Researcher: The target is an SMI1/KNR4 family protein from Actinomycetes: MEPESHWAGLLADYAPPHPERSWFEPRLWPLLRAAAGQPALRRVYPIISLNRLTVFHSPEVFRRAPEDRWPAVVVGSDGLYAVVSDVWSDEATMVLTTADPGLAAEKLASLVEEILDDGM

The starting design is a 91-residue minibinder: SKRYEKLEEDIIASKKYFVKFAKKGSKDAKKAAKKLQKLLEAAENEDPEKAKEKLNETVEYLIEKGLMKESVREDMEIIRGEIDYLIKQSQ

Backbone model:
Amino acid sequence: MEPESHWAGLLADYAPPHPERSWFEPRLWPLLRAAAGQPALRRVYPIISLNRLTVFHSPEVFRRAPEDRWPAVVVGSDGLYAVVSDVWSDEATMVLTTADPGLAAEKLASLVEEILDDGM
Amino acid sequence: SKRYEKLEEDIIASKKYFVKFAKKGSKDAKKAAKKLQKLLEAAENEDPEKAKEKLNETVEYLIEKGLMKESVREDMEIIRGEIDYLIKQSQ
């Protein structure tokens, strides 16, 4: 299944009017819209888990490989987006904190581009 | 169902954090990951009462070992809310 169908599915799931199930879900919609507009992110597979937008080069990686270093955007309880370079790290990997979903999406995309370029 | 799929994904995300910490040598994190694996199995079996039992055991262990930092607490509360919803829907 292509990455674009996963983005479309998440956009549909979180689009207003979406019944709120938790405090972070309303902030996910503007983030998803901004992220889906980033060319580099359309090449990777998004997952919403807990309060995080995480991306992977394959939908199966999320369930299989805890070692992969993949960036994410975390919706903090303070209402800010935290862009992290390694979603599974116990170390501080936060590279940007912002209220602006567009800036968070741009930074996530640049981290993904670094990963994709490194694999070349 | 979609609700169980989300619950499974959230448990996997929480487990991955502790698996990575365990690979750095933490025996406590390794056992936390094993407890989260049992929680995942209950969710995969669509047994929300068992999932609640396994979550409670996991939370007790995390508190006992001092592994319940704020981000972990938030994760466990999200998972708890999902399980409680599923129990209510099964009644």

How does it sit on the target?

Modeller: Mostly through helix 1. Binder D10 hydrogen-bonds to the target's L50 backbone, while binder E9, I12, A13 and K16 gather around target F62. From helix 4, binder D75, I78 and I79 cover target L50. These structures and all the binding effects are computed, not measured, and may be mistaken.

Researcher: Binder F21, in helix 1, only grazes target D90. Explain what F21->K does to binding.

Modeller: It is predicted to enhance binding. K21 forms a salt bridge with target D90, and binder Y17 and K69 gain polar contacts there as binder K24 loses its bridge. A positive charge probably suits this acidic loop better than an aromatic ring. This candidate becomes the parent, the design that further replacements build on.

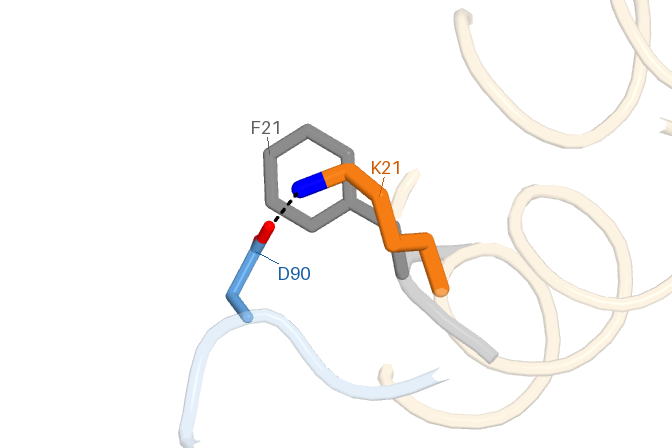
F21->K beside target D90, with the old side chain gray, the new one orange and target residues blue. These views use one predicted model apiece and draw its polar contacts as dashes; the description keeps to bonds found in a majority of the models.

Researcher: Binder E9 touches target I47 and F62 and pairs with R63, while binder I79 rests on target L50. Is binding gained or reduced with E9->N plus I79->Y?

Modeller: Greatly reduced, in the prediction, so the parent stays. The candidate has no reliable placement on the target, leaving no contacts to tell us which replacement is responsible.

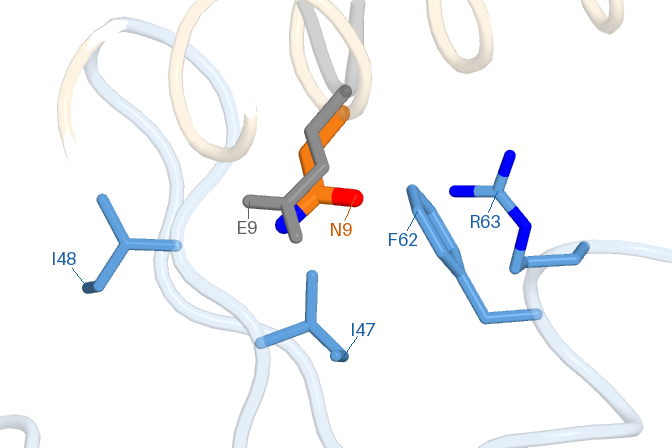
E9->N with target I47, I48, F62 and R63.

Researcher: Binder I12 lies against target F62 and R63. How does I12->P change affinity?

Modeller: The prediction is that it probably lowers it, so I12 stays. Proline makes no lasting target contact, and binder K2, E9 and D10 lose contacts too. Lacking a backbone NH, proline likely distorts helix 1 as well as removing packing.

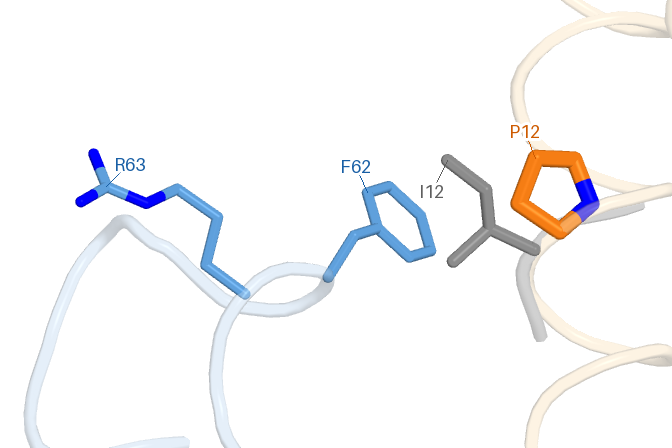
I12->P with target F62 and R63.

Researcher: Take E9->N alone, at the binder glutamate that meets target I47, F62 and R63. Would this candidate bind less well than the parent?

Modeller: No, it is predicted to bind better, and it becomes the parent. N9 keeps only target F62, but binder K6 now reaches target I48 and the L50 backbone, and binder A13 meets L50 too. A shorter, neutral side chain may let the helix settle closer. This also implicates I79->Y in the earlier pair, perhaps because tyrosine is too bulky there.

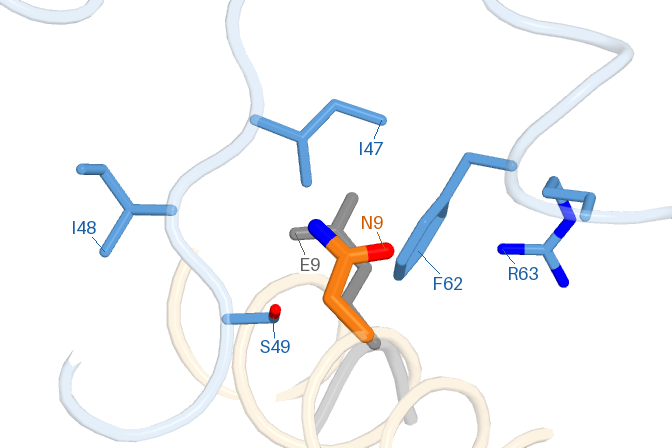
E9->N with target I47, I48, S49, F62 and R63.

Researcher: In helix 1, binder R3 sits against the like-charged target R21. Binder K16 hydrogen-bonds to the target's F62 backbone and touches P66 and W88. Explain what R3->N with K16->H does to binding.

Modeller: It leaves predicted binding about unchanged, and neither is kept. N3 only brushes target R21, while H16 retains the backbone bond and lies against target R64, P66 and W88. Histidine may be an adequate substitute donor, though the replacements could also offset each other.

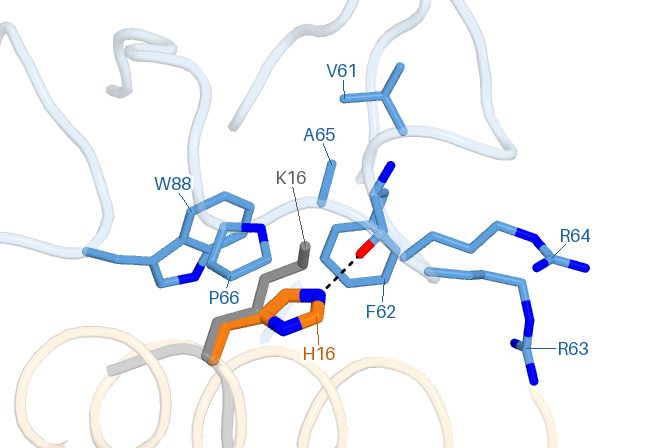
K16->H with target F62, R64, P66 and W88.

Researcher: Binder E8, in helix 1, forms a salt bridge with target R63. Is binding gained or reduced with E8->D?

Modeller: Neither; predicted binding is about the same, and E8 stays. The shorter aspartate loses the bridge, suggesting that this charge pair contributes little.

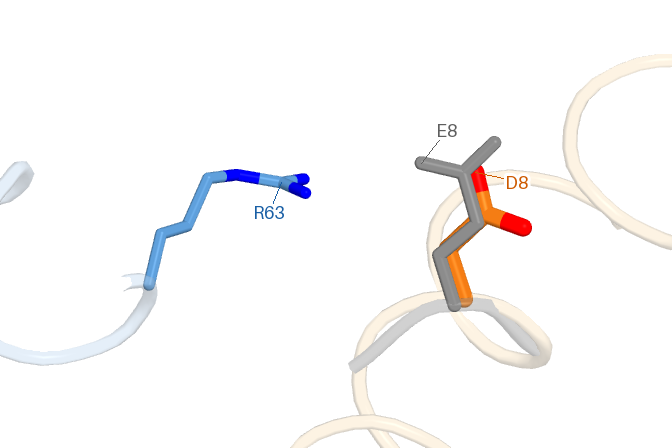
E8->D with target R63.

Researcher: Binder A13 nestles among target L50, F62 and W88, and binder K16 contacts target F62, P66 and W88. How do A13->D and K16->N together change affinity?

Modeller: They probably raise it, by a large predicted margin, and this candidate becomes the parent. Binder D13 keeps the packing, hydrogen-bonds to target S49 and W88, and forms a salt bridge with target R52. N16 holds the bond to the target's F62 backbone and touches A65 and W88. Aspartate plausibly satisfies polar groups that alanine cannot, but the credit belongs to the pair.

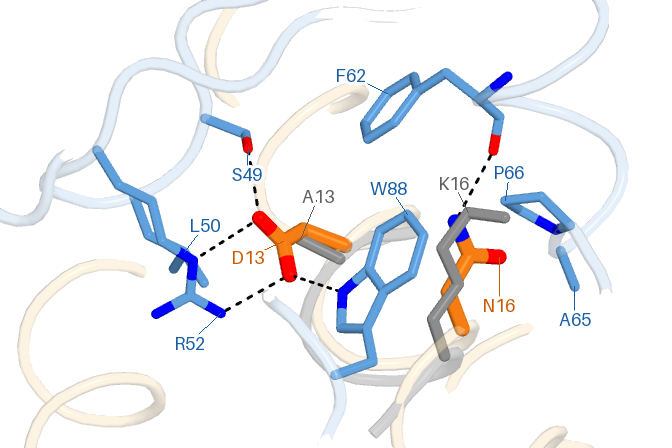
A13->D and K16->N with target S49, R52, F62, A65 and W88.

Researcher: Binder N9 now touches target S49 and F62, while binder Q89, in helix 4, has no stable target contact. Would the candidate with N9->E and Q89->E bind less well than the parent?

Modeller: Yes, less well as modelled, so both are dropped. E9 keeps target F62 but loses S49, and E89 stays unengaged. That fits the earlier preference for asparagine at binder position 9, although E89 may contribute.

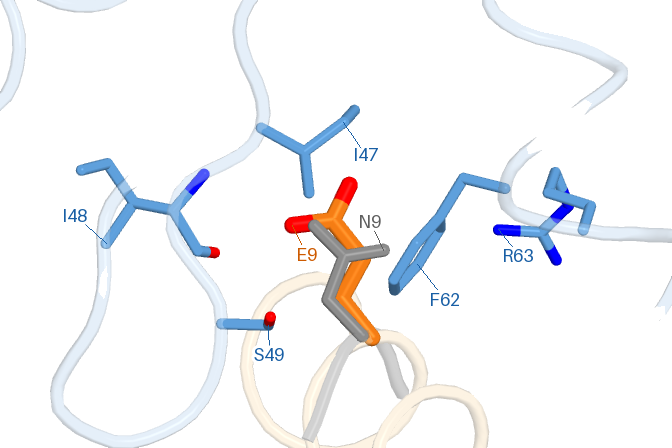
N9->E with target I47, I48, S49, F62 and R63.

Researcher: Binder I12 leans on target F62 and R63, and binder N16 bonds to the target's F62 backbone. Explain what I12->Q with N16->E does to binding.

Modeller: It impairs predicted binding, and the parent stands. Q12 keeps the same neighbours, but E16 loses the backbone bond and touches only target W88. The contacts point toward position 16 without isolating it.

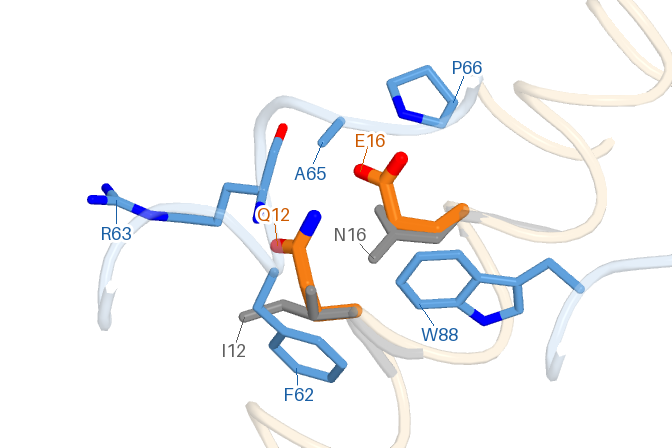
N16->E and I12->Q with target F62, R63, A65, P66 and W88.

Researcher: Besides that backbone bond, binder N16 touches target A65 and W88. Is binding gained or reduced with N16->E alone?

Modeller: Sharply reduced, by prediction, so N16 stays. Again only the contact with target W88 survives. Lysine, histidine and asparagine can all donate a hydrogen bond to a backbone carbonyl, while charged glutamate cannot, which likely explains the loss. Q12 seems to soften the damage in the previous candidate, but the contacts don't show why.

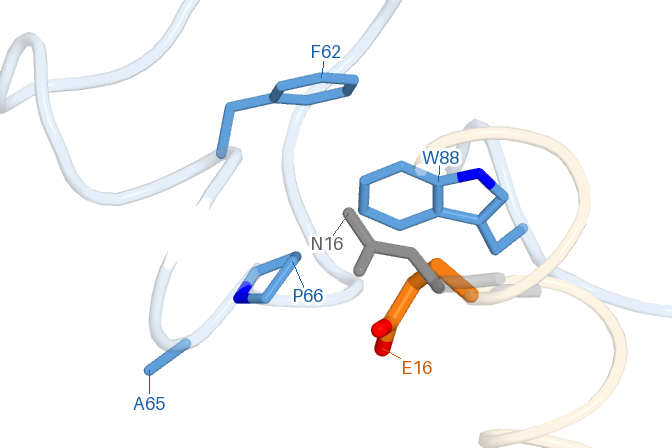
N16->E with target F62, A65, P66 and W88.

Researcher: Binder K23, in helix 1, pairs with target E67. Binder D75 pairs with target R52 and touches L50. How do K23->H and D75->L change affinity?

Modeller: They are expected to lower it, and neither is carried forward. H23 hydrogen-bonds to target E67 and L75 still meets target L50, but the salt bridges disappear, and binder E82 comes near the like-charged target E25. Poorer charge matching is the likely cause, from either replacement or both.

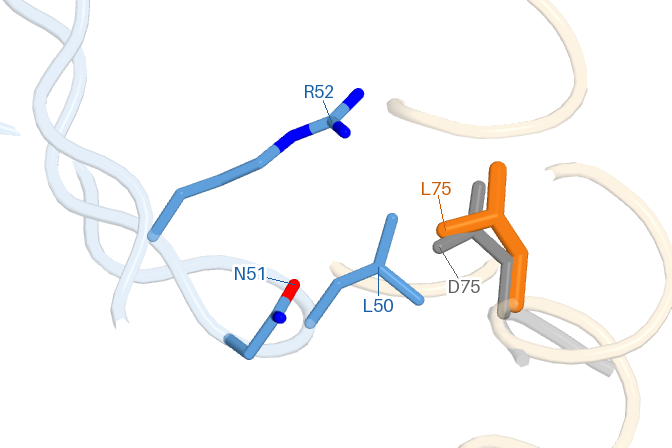
D75->L with target L50, N51 and R52.

Researcher: Binder Y85, in helix 4, makes no persistent target contact. Would the Y85->L candidate bind less well than the parent?

Modeller: No, it is predicted to bind about as well, and Y85 stays. Leucine finds no lasting partner either, so this position probably matters little to the interface.

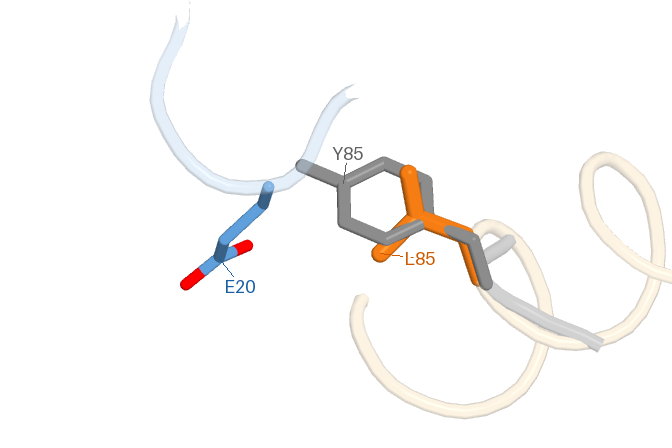
Y85->L with target E20.

Researcher: Binder D10 rests against target L50 and hydrogen-bonds to its backbone. Explain what D10->N does to binding.

Modeller: It leaves computed binding essentially unchanged, so D10 stays. N10 preserves both interactions, suggesting that the charge is dispensable. Binder K6 meanwhile trades target I48 and L50 for a salt bridge with target E25, near the like-charged R21, at no apparent net cost.

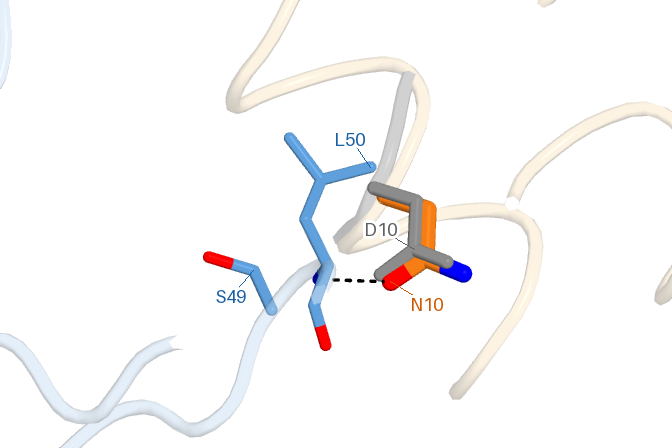
D10->N with target S49 and L50.

Researcher: In helix 1, binder K6 lies along target I48 and S49 and bonds to the L50 backbone, while binder S14 just skims target L50. Is binding gained or reduced with K6->F plus S14->Y?

Modeller: Reduced, as modelled, and the parent is kept. F6 lies against target D13 and R21 instead, binder Y14 meets target L50, and binder I78 loses target N51. The added rings may shift how the helices sit, though their effects can't be separated.

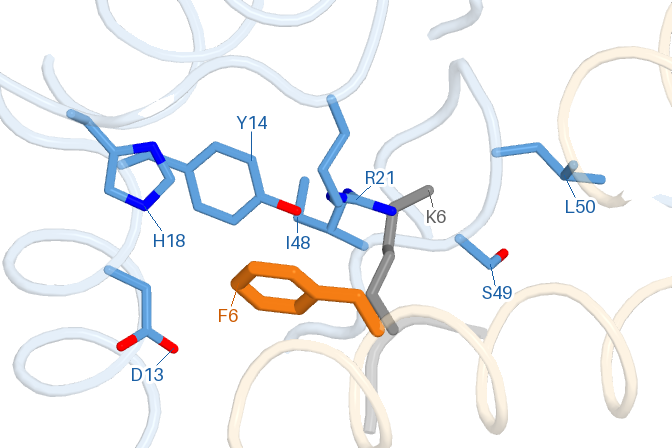
K6->F with target D13, R21, I48, S49 and L50.

Researcher: Return to binder D10 and its bond to the target's L50 backbone. How does D10->E change affinity?

Modeller: It probably lowers it, according to the prediction, so D10 remains. E10 touches target L50 but loses the bond, presumably because its extra length misplaces the carboxylate. Binder K6 shifts too, but it does so harmlessly with D10->N, making the lost bond at position 10 the likelier cause.

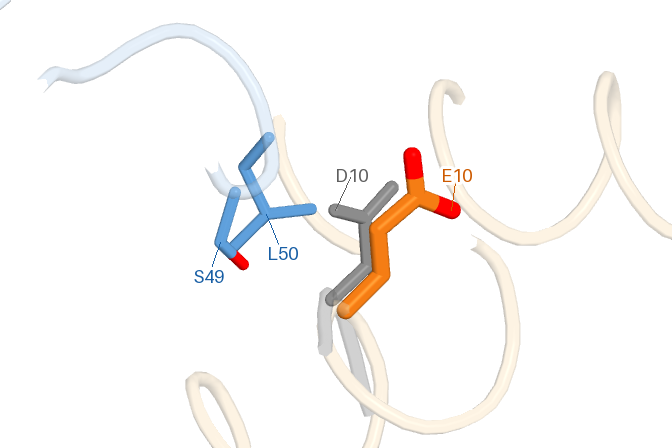
D10->E with target S49 and L50.

Researcher: Binder D10 has that same bond to target L50, and binder Q89 has no regular partner on the target. Would the candidate with D10->F and Q89->K bind less well than the parent?

Modeller: Yes, predicted binding is weaker, and neither is adopted. F10 lies against target S49 and L50 without the hydrogen bond, and K89 remains unengaged. As with glutamate, the missing bond is a plausible reason, though K89 isn't ruled out.

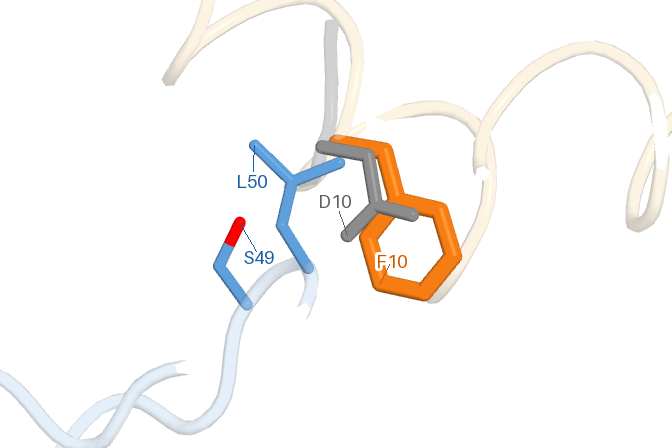
D10->F with target S49 and L50.

Researcher: Binder D13 makes polar contacts with target S49, R52 and W88, and binder I78 sits against target F24, L50 and N51. Explain what D13->W with I78->Q does to binding.

Modeller: It severely impairs predicted binding, so the parent stays. W13 spreads as far as target V87 but gives up the side-chain hydrogen bonds and salt bridge, while Q78 loses target N51. Bulk probably can't replace that polar network, and glutamine may suit its hydrophobic neighbours poorly. Either could dominate.

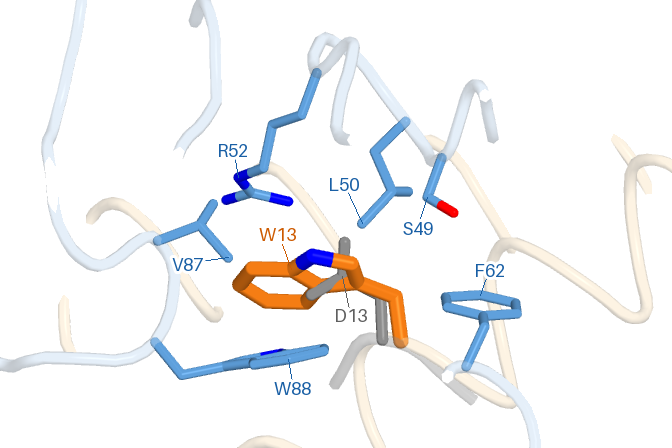
D13->W with target S49, L50, R52, F62, V87 and W88.

Researcher: Which candidate ranks best overall?

Modeller: The one carrying F21->K, E9->N, A13->D and K16->N. It is predicted to bind far better than the starting design, with a confidently modelled interface. Its sequence is: SKRYEKLENDIIDSKNYFVKKAKKGSKDAKKAAKKLQKLLEAAENEDPEKAKEKLNETVEYLIEKGLMKESVREDMEIIRGEIDYLIKQSQ

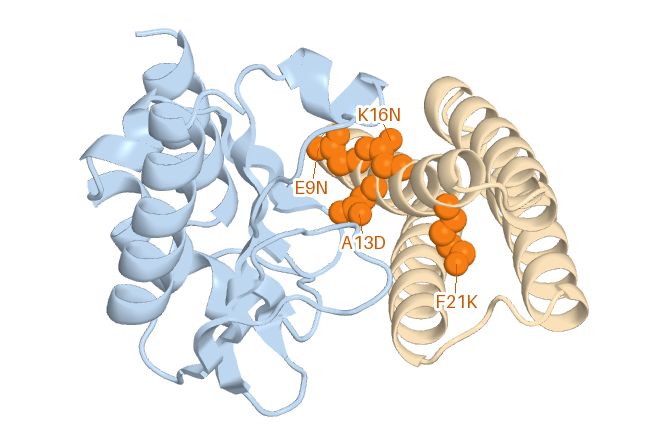
The whole final complex, with the target pale blue, the binder pale orange and side chains that differ from the start as orange spheres.

Researcher: What does this target want from a binder?

Modeller: The predictions favor compact polar side chains along binder helix 1: asparagine at 9, aspartate or asparagine at 10 for the target's L50 backbone, and aspartate at 13 for target S49, R52 and W88, together with a donor such as asparagine at 16 for the target's F62 backbone. They also favor lysine at 21, facing target D90. With less certainty, since the evidence comes mostly from paired replacements, they favor keeping binder I12, I78 and I79 for hydrophobic packing, binder K6 along the target's strand, and binder K23 and D75 opposite target E67 and R52.

Binder positions 8 and 85 look tolerant. The predictions argue against proline at 12 and glutamate at 9, 10 or 16, and suggest caution with large aromatics at 6, 10, 13, 14 and 79.